Researcher: The target is ribosome maturation factor RimP from Planctomycetota: MSLRNDLEQELKRLIGTHSPTSVTVSDAGGLQLRIDFTAVDSMSCSFDQIELFVPSLQNAAFDALKKWAENLSQRIKYLLENIGPLEYDPSGGQVLIRSTPPDQLPDGTQYYEIVLSSQSGGNFSLRRYQSVKGQPGRNPVEITVTHEVLLKLADDLVDTVP

The starting nanobody, numbered sequentially along its chain, is: QVQLVESGGGSVQPGGSLRLSCVVSGYTSNINYIGWFRQVPGKGLEWVSGINLNSGNTYYADSVKGRFTISQDNAKNTVYLQMNSLKPEDTAMYYCAAALRMTTFPRAMDYWGKGTQVTVSS

Modeller: All structures and binding effects discussed here are computed predictions, not measurements.

Researcher: True or false: changing the binder's phenylalanine 105 to arginine and arginine 107 to glutamate weakens predicted binding.

Modeller: True, by a large margin, and no reliable pose emerges. In the parent, here the starting design, CDR3's Phe105 lies against the target's Glu87 to Asp89 and Gln94 to Leu96, while Arg107 forms a salt bridge with Glu87. Burying a charge or facing acid with acid could each be costly.

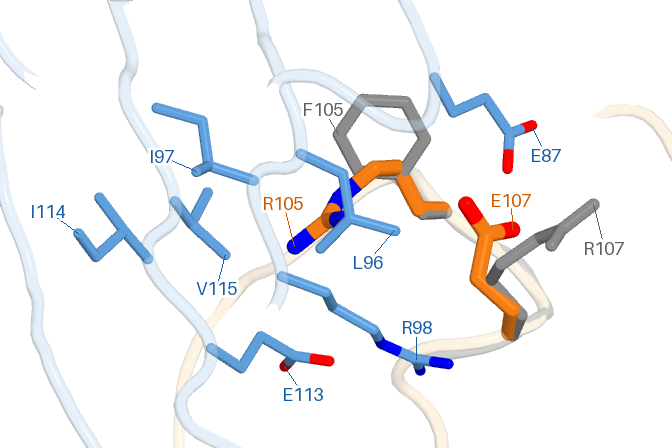
Arginine 107 to glutamate and phenylalanine 105 to arginine, overlaid on the parent's pose, with old side chains gray, new ones orange and target residues, including Glu87, Leu96 and Arg98, blue. Only one of the repeated predictions is pictured each time, with dashes for its possible hydrogen bonds; the text follows the consensus of the predictions, so the two can differ.

Researcher: Does arginine 107 to leucine bind more tightly than the parent?

Modeller: No, predicted binding is far weaker, with no dependable pose. Arg107 rests against the target's Leu86, Leu96 and Arg98, and also makes a backbone hydrogen bond with Arg98. Leucine might suit the hydrophobic neighbors, but cannot pair with Glu87.

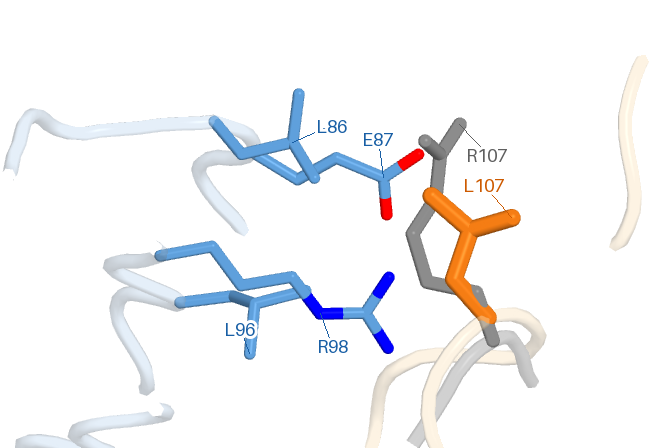
Arginine 107 to leucine, with target Leu86, Glu87, Leu96 and Arg98.

Researcher: Is threonine 104 to leucine with proline 106 to glutamine better or worse?

Modeller: Much worse in the prediction, which leaves the pose uncertain. Thr104 hydrogen-bonds to the target's Asp89 and Gln94, and leucine lacks its hydroxyl. Pro106 has no lasting contact but may shape CDR3, so either substitution could be responsible.

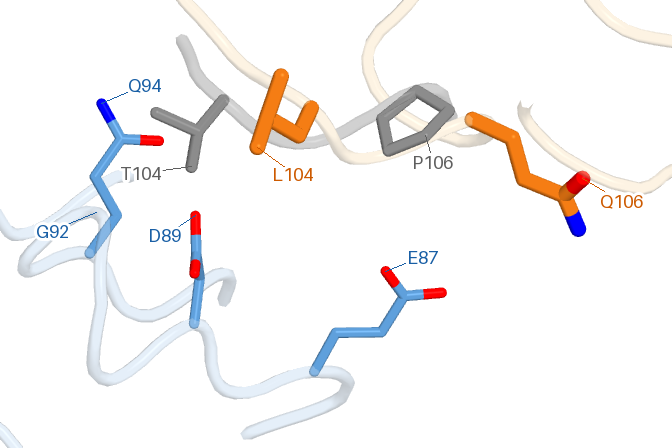
Threonine 104 to leucine and proline 106 to glutamine, near target Asp89 and Gln94.

Researcher: Could arginine 107 to glutamine weaken the interaction?

Modeller: Yes, it is predicted to, and the pose is unresolved. Glutamine can hydrogen-bond, but it is shorter and neutral, which probably makes it a poorer partner for the target's Glu87.

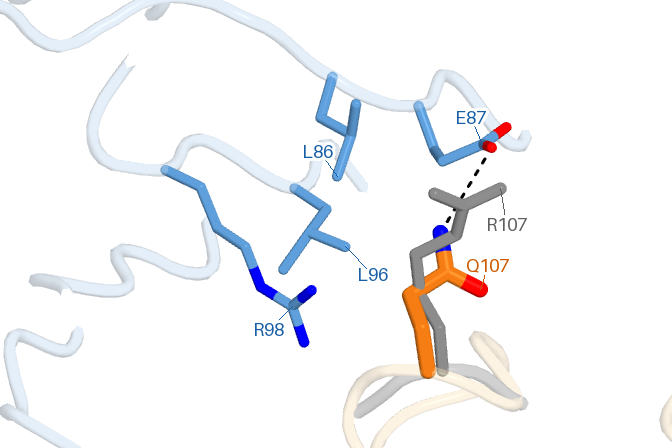
Arginine 107 to glutamine, with target Glu87, Leu96 and Arg98.

Researcher: What is the net effect of asparagine 30 to serine with arginine 101 to isoleucine?

Modeller: A large predicted loss, without a trustworthy pose. Asn30 in CDR1 makes no regular contact. Arg101 hydrogen-bonds to the target's Gln49, though it sits near the like-charged Arg127. A branched hydrophobe may fit this polar spot badly, but the two substitutions are not separated.

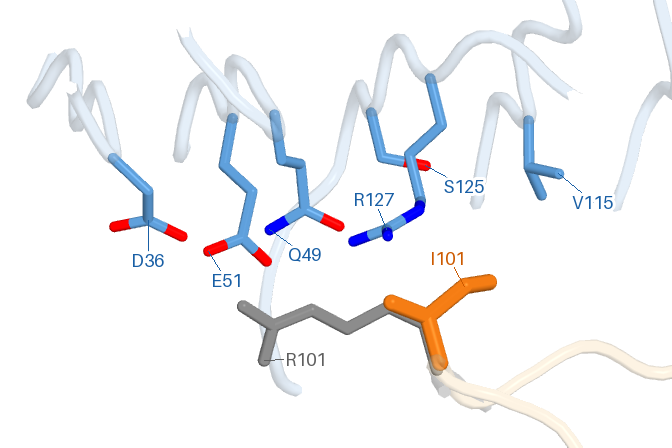
Arginine 101 to isoleucine, overlaid on the parent's pose, near target Gln49, Glu51 and Arg127.

Researcher: Is asparagine 30 to histidine with phenylalanine 105 to histidine predicted to bind more strongly?

Modeller: No, it appears far weaker, and cannot be placed with confidence. A smaller, more polar ring at 105 may cover the target's Val95 and Leu96 less well, although His30 could also contribute.

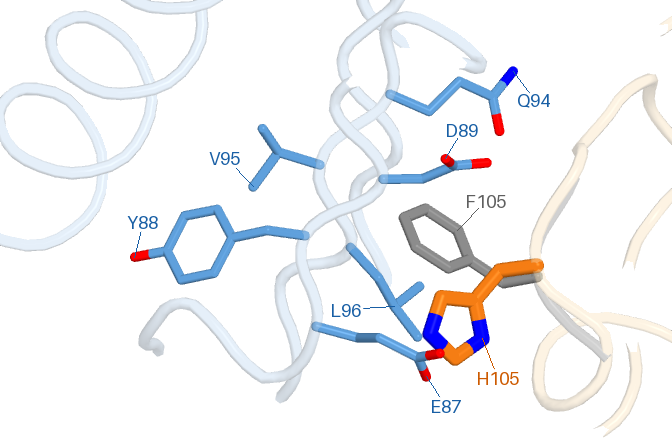
Phenylalanine 105 to histidine, overlaid on the parent's pose, with target Tyr88, Val95 and Leu96.

Researcher: True or false: with arginine 101 to serine, the binder no longer binds as well as the parent.

Modeller: False, it is predicted to bind better and becomes the parent. Serine gives up the hydrogen bond to the target's Gln49 and only grazes Gln49 and Arg127, while the binder's Leu100 gains contact with the target's Pro140. A small polar residue plausibly relieves repulsion from Arg127. Removing the charge seems insufficient by itself, since the isoleucine candidate did that too.

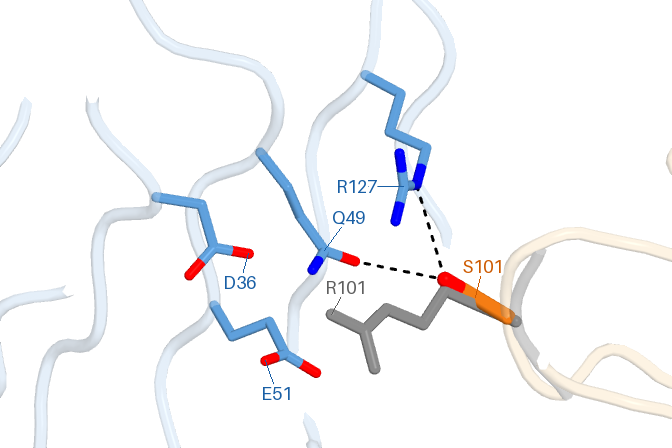
Arginine 101 to serine, with target Gln49 and Arg127.

Researcher: Does leucine 100 to asparagine bind more tightly than this parent?

Modeller: No, modelled binding is weaker. Asn100 hydrogen-bonds to the target's Arg127 but leaves Pro140, which the binder's Asn30 now touches. The new bond apparently does not repay the lost hydrophobic contact.

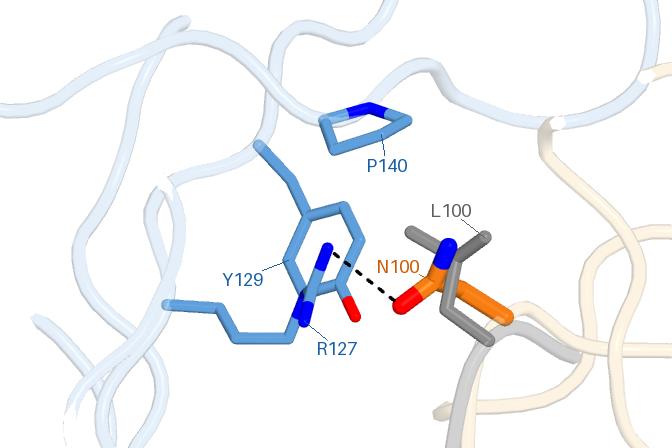
Leucine 100 to asparagine, with target Arg127, Tyr129 and Pro140.

Researcher: Should I expect better or worse from leucine 100 to asparagine together with aspartate 110 to asparagine?

Modeller: Better. Predicted binding improves, and both substitutions carry forward. Asn100 now lies against the target's Arg127 and Tyr129, hydrogen-bonding to the latter. Asn110 trades a salt bridge with the target's Arg138 for close contact and hydrogen bonds, one between backbones. The binder's Tyr111 also bonds to the target's Asn139. Since Asn100 alone was unfavorable, Asn110 seems to make the difference, perhaps by seating against this target loop more closely.

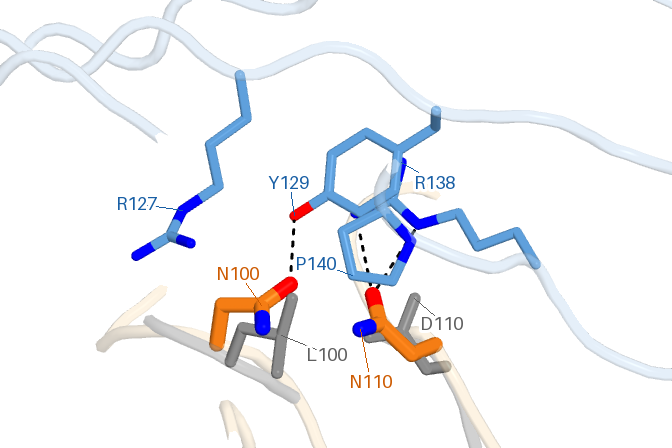
Leucine 100 to asparagine and aspartate 110 to asparagine, with target Arg127, Tyr129 and Arg138.

Researcher: Could tyrosine 59 to tryptophan with asparagine 100 to phenylalanine weaken the interaction?

Modeller: Unlikely. The pair is predicted to strengthen it, giving a new parent. In CDR2, Tyr59 only brushes the target's Gln119 and Ser120, whereas Trp59 rests on Gln119 and hydrogen-bonds to Ser120's backbone and side chain. Phe100 gives up a hydrogen bond but spans the target's Arg127, Tyr129 and Pro140, a surface suited to a flat ring. Asn110 now bonds only to Arg138's backbone, and Tyr111 loses its bond. This candidate cannot apportion the credit.

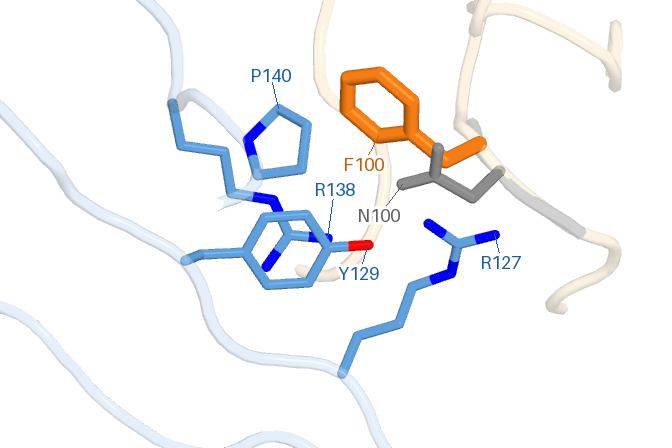
Asparagine 100 to phenylalanine, with target Arg127, Tyr129 and Pro140.

Researcher: What is the net effect of phenylalanine 100 to tyrosine with serine 101 to glutamate?

Modeller: A large loss in computed binding. Tyr100 keeps the target's Tyr129 and Pro140 but loses Arg127. Glu101 forms a salt bridge with Arg127 and a hydrogen bond to the target's Ser125, yet approaches its acidic Glu51 and Glu113. That repulsion may outweigh the gains, though the tyrosine could share the blame.

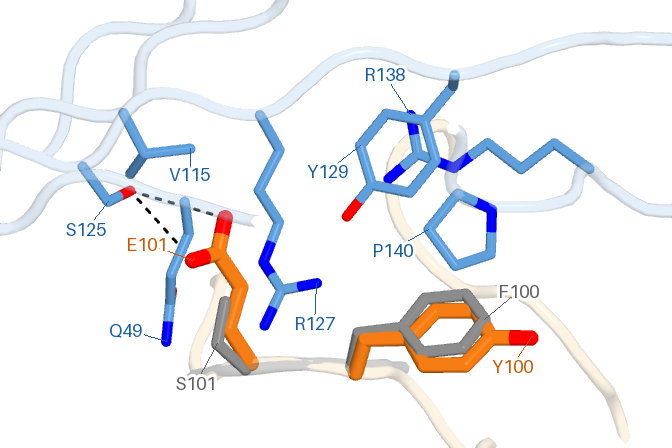
Phenylalanine 100 to tyrosine and serine 101 to glutamate, with target Ser125, Arg127 and Tyr129.

Researcher: Is arginine 107 to tryptophan predicted to bind more strongly?

Modeller: No, it appears much weaker, with no settled pose. Arginine lies along the target's Leu86 and Leu96 and pairs with Glu87, despite the nearby positive Arg98. A rigid, neutral indole probably cannot do both jobs.

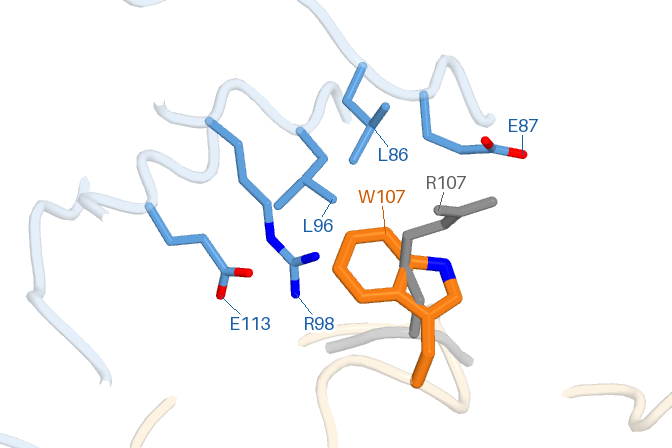
Arginine 107 to tryptophan, with target Leu86, Glu87, Leu96 and Arg98.

Researcher: True or false: returning tryptophan 59 to tyrosine weakens predicted binding.

Modeller: True, it is expected to bind less well. Tyrosine holds on to the target's Gln119 and the backbone of Ser120, but loses the hydrogen bond to Ser120's side chain. This isolates a benefit from tryptophan, possibly through that extra bond.

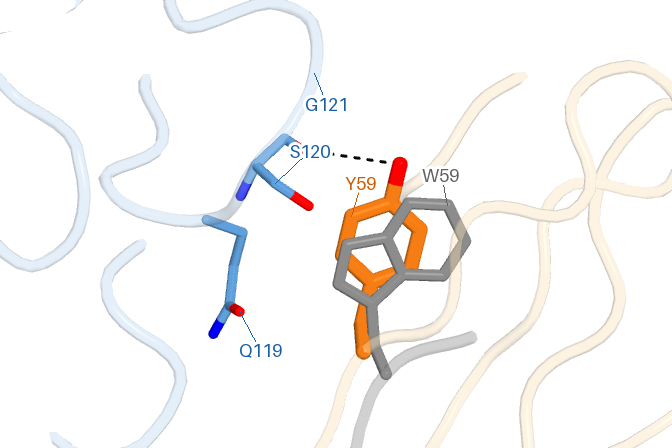
Tryptophan 59 to tyrosine, with target Gln119 and Ser120.

Researcher: Does arginine 107 to lysine with asparagine 110 to glutamate bind more tightly?

Modeller: No, predicted binding is far weaker. Lys107 keeps the salt bridge to the target's Glu87 and the backbone bond with Arg98, but no longer lies against Leu86, Leu96 or Arg98. Glu110 gains a salt bridge with the target's Arg138 and a hydrogen bond to Tyr129, while losing the bond to Arg138's backbone. Either loss could matter, and pairing charges is apparently not enough.

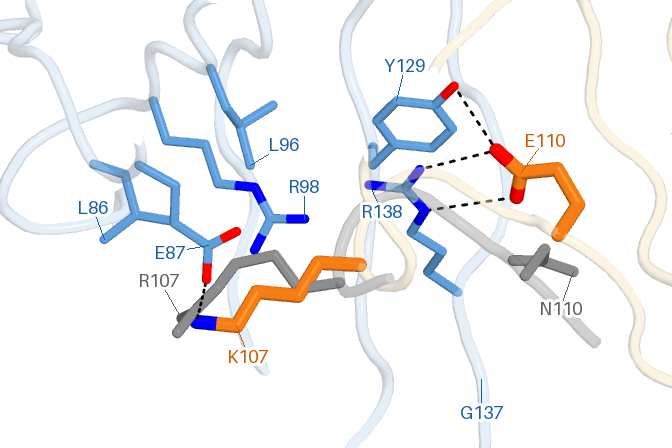
Arginine 107 to lysine and asparagine 110 to glutamate, with target Glu87, Leu96, Tyr129 and Arg138.

Researcher: Is threonine 103 to asparagine with asparagine 110 to phenylalanine better or worse?

Modeller: Far worse by prediction, and the pose is in doubt. Thr103 hydrogen-bonds to the target's Gln94, which asparagine may not manage with the same geometry. Phenylalanine's side chain cannot replace Asn110's bond to the target's Arg138 backbone. Their separate effects are unknown.

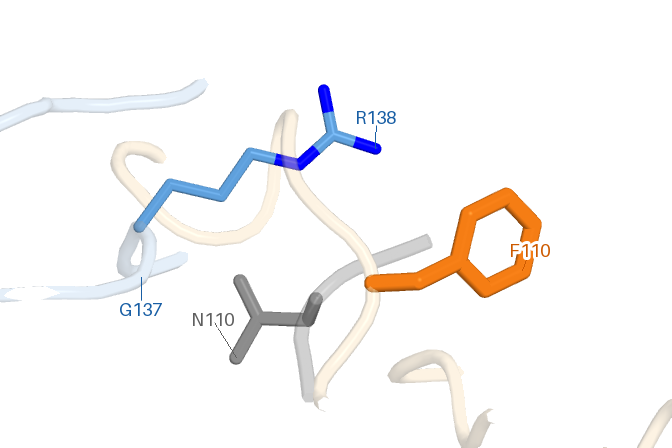
Asparagine 110 to phenylalanine, overlaid on the parent's pose, with target Gly137 and Arg138.

Researcher: Could serine 101 to glycine with phenylalanine 105 to leucine weaken the interaction?

Modeller: Yes, the predicted drop is large. Leu105 reaches the target's Val115 but loses Tyr88, Asp89 and Val95. The binder's Thr104 picks up the target's Gly92, while Arg107 loses its Glu87 salt bridge and its packing against Arg98. The aromatic ring may help position its neighbors, although Gly101, itself hardly in contact, could also loosen the loop.

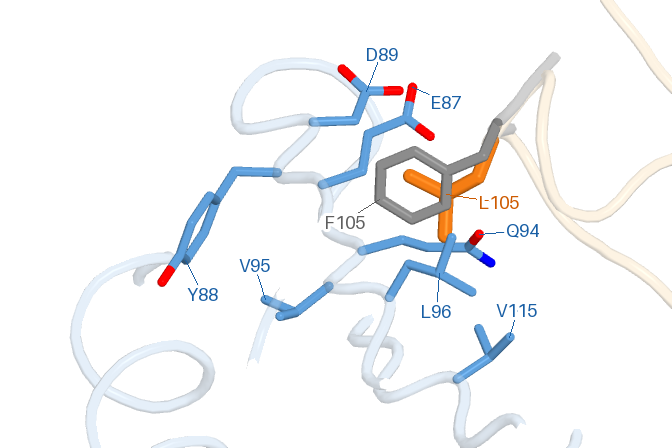
Phenylalanine 105 to leucine, with target Tyr88, Asp89, Val95 and Val115.

Researcher: What is the net effect of methionine 102 to histidine?

Modeller: A net loss in predicted binding. Met102 leans on the target's Gln119, whereas histidine leaves it and hydrogen-bonds to the target's Gln94. That residue already has partners in Thr103 and Thr104, so another may add less than the lost contact provided.

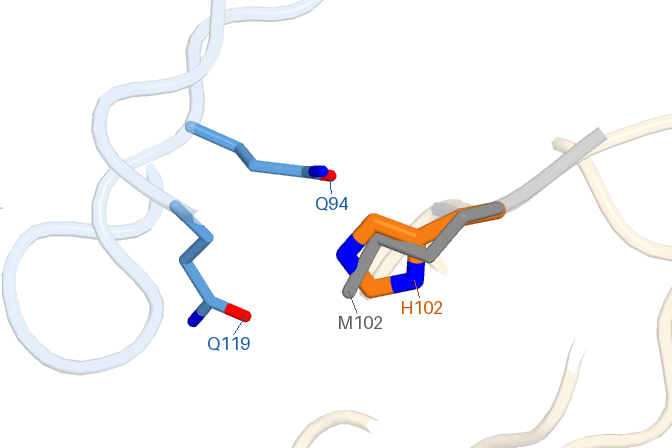
Methionine 102 to histidine, with target Gln94 and Gln119.

Researcher: Which design is best overall?

Modeller: The one combining tyrosine 59 to tryptophan, leucine 100 to phenylalanine, arginine 101 to serine and aspartate 110 to asparagine. It is predicted to bind far better than the start, with a confidently modelled interface.

Its sequence is: QVQLVESGGGSVQPGGSLRLSCVVSGYTSNINYIGWFRQVPGKGLEWVSGINLNSGNTWYADSVKGRFTISQDNAKNTVYLQMNSLKPEDTAMYYCAAAFSMTTFPRAMNYWGKGTQVTVSS

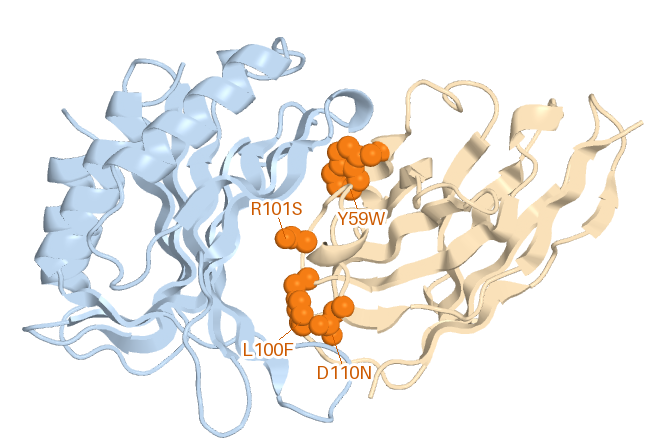
The whole final complex, with the target pale blue, the binder pale orange and side chains that differ from the start as orange spheres.

Researcher: What does this target want from a binder?

Modeller: The predictions favor a CDR3 that covers the target's strands with Phe105 and Arg107, the latter combining contact along Leu86 and Leu96 with a salt bridge to Glu87. Beside them, the hydroxyl-bearing Thr103 and Thr104 bond to the target's Gln94, and Thr104 also to Asp89.

Around that core, they favor Trp59 and flexible Met102 against the target's Gln119 loop, a hydrophobic ring at 100 over its Arg127, Tyr129 and Pro140, and small, neutral serine at 101. At 110 they favor a neutral amide, which joins the backbone of Ala108 in holding the target's Arg138.

They argue against replacing Arg107, against charge at 101, and against trading close packing for a lone hydrogen bond. Replacing Phe105 or either threonine also looks risky, though that evidence comes only from paired substitutions.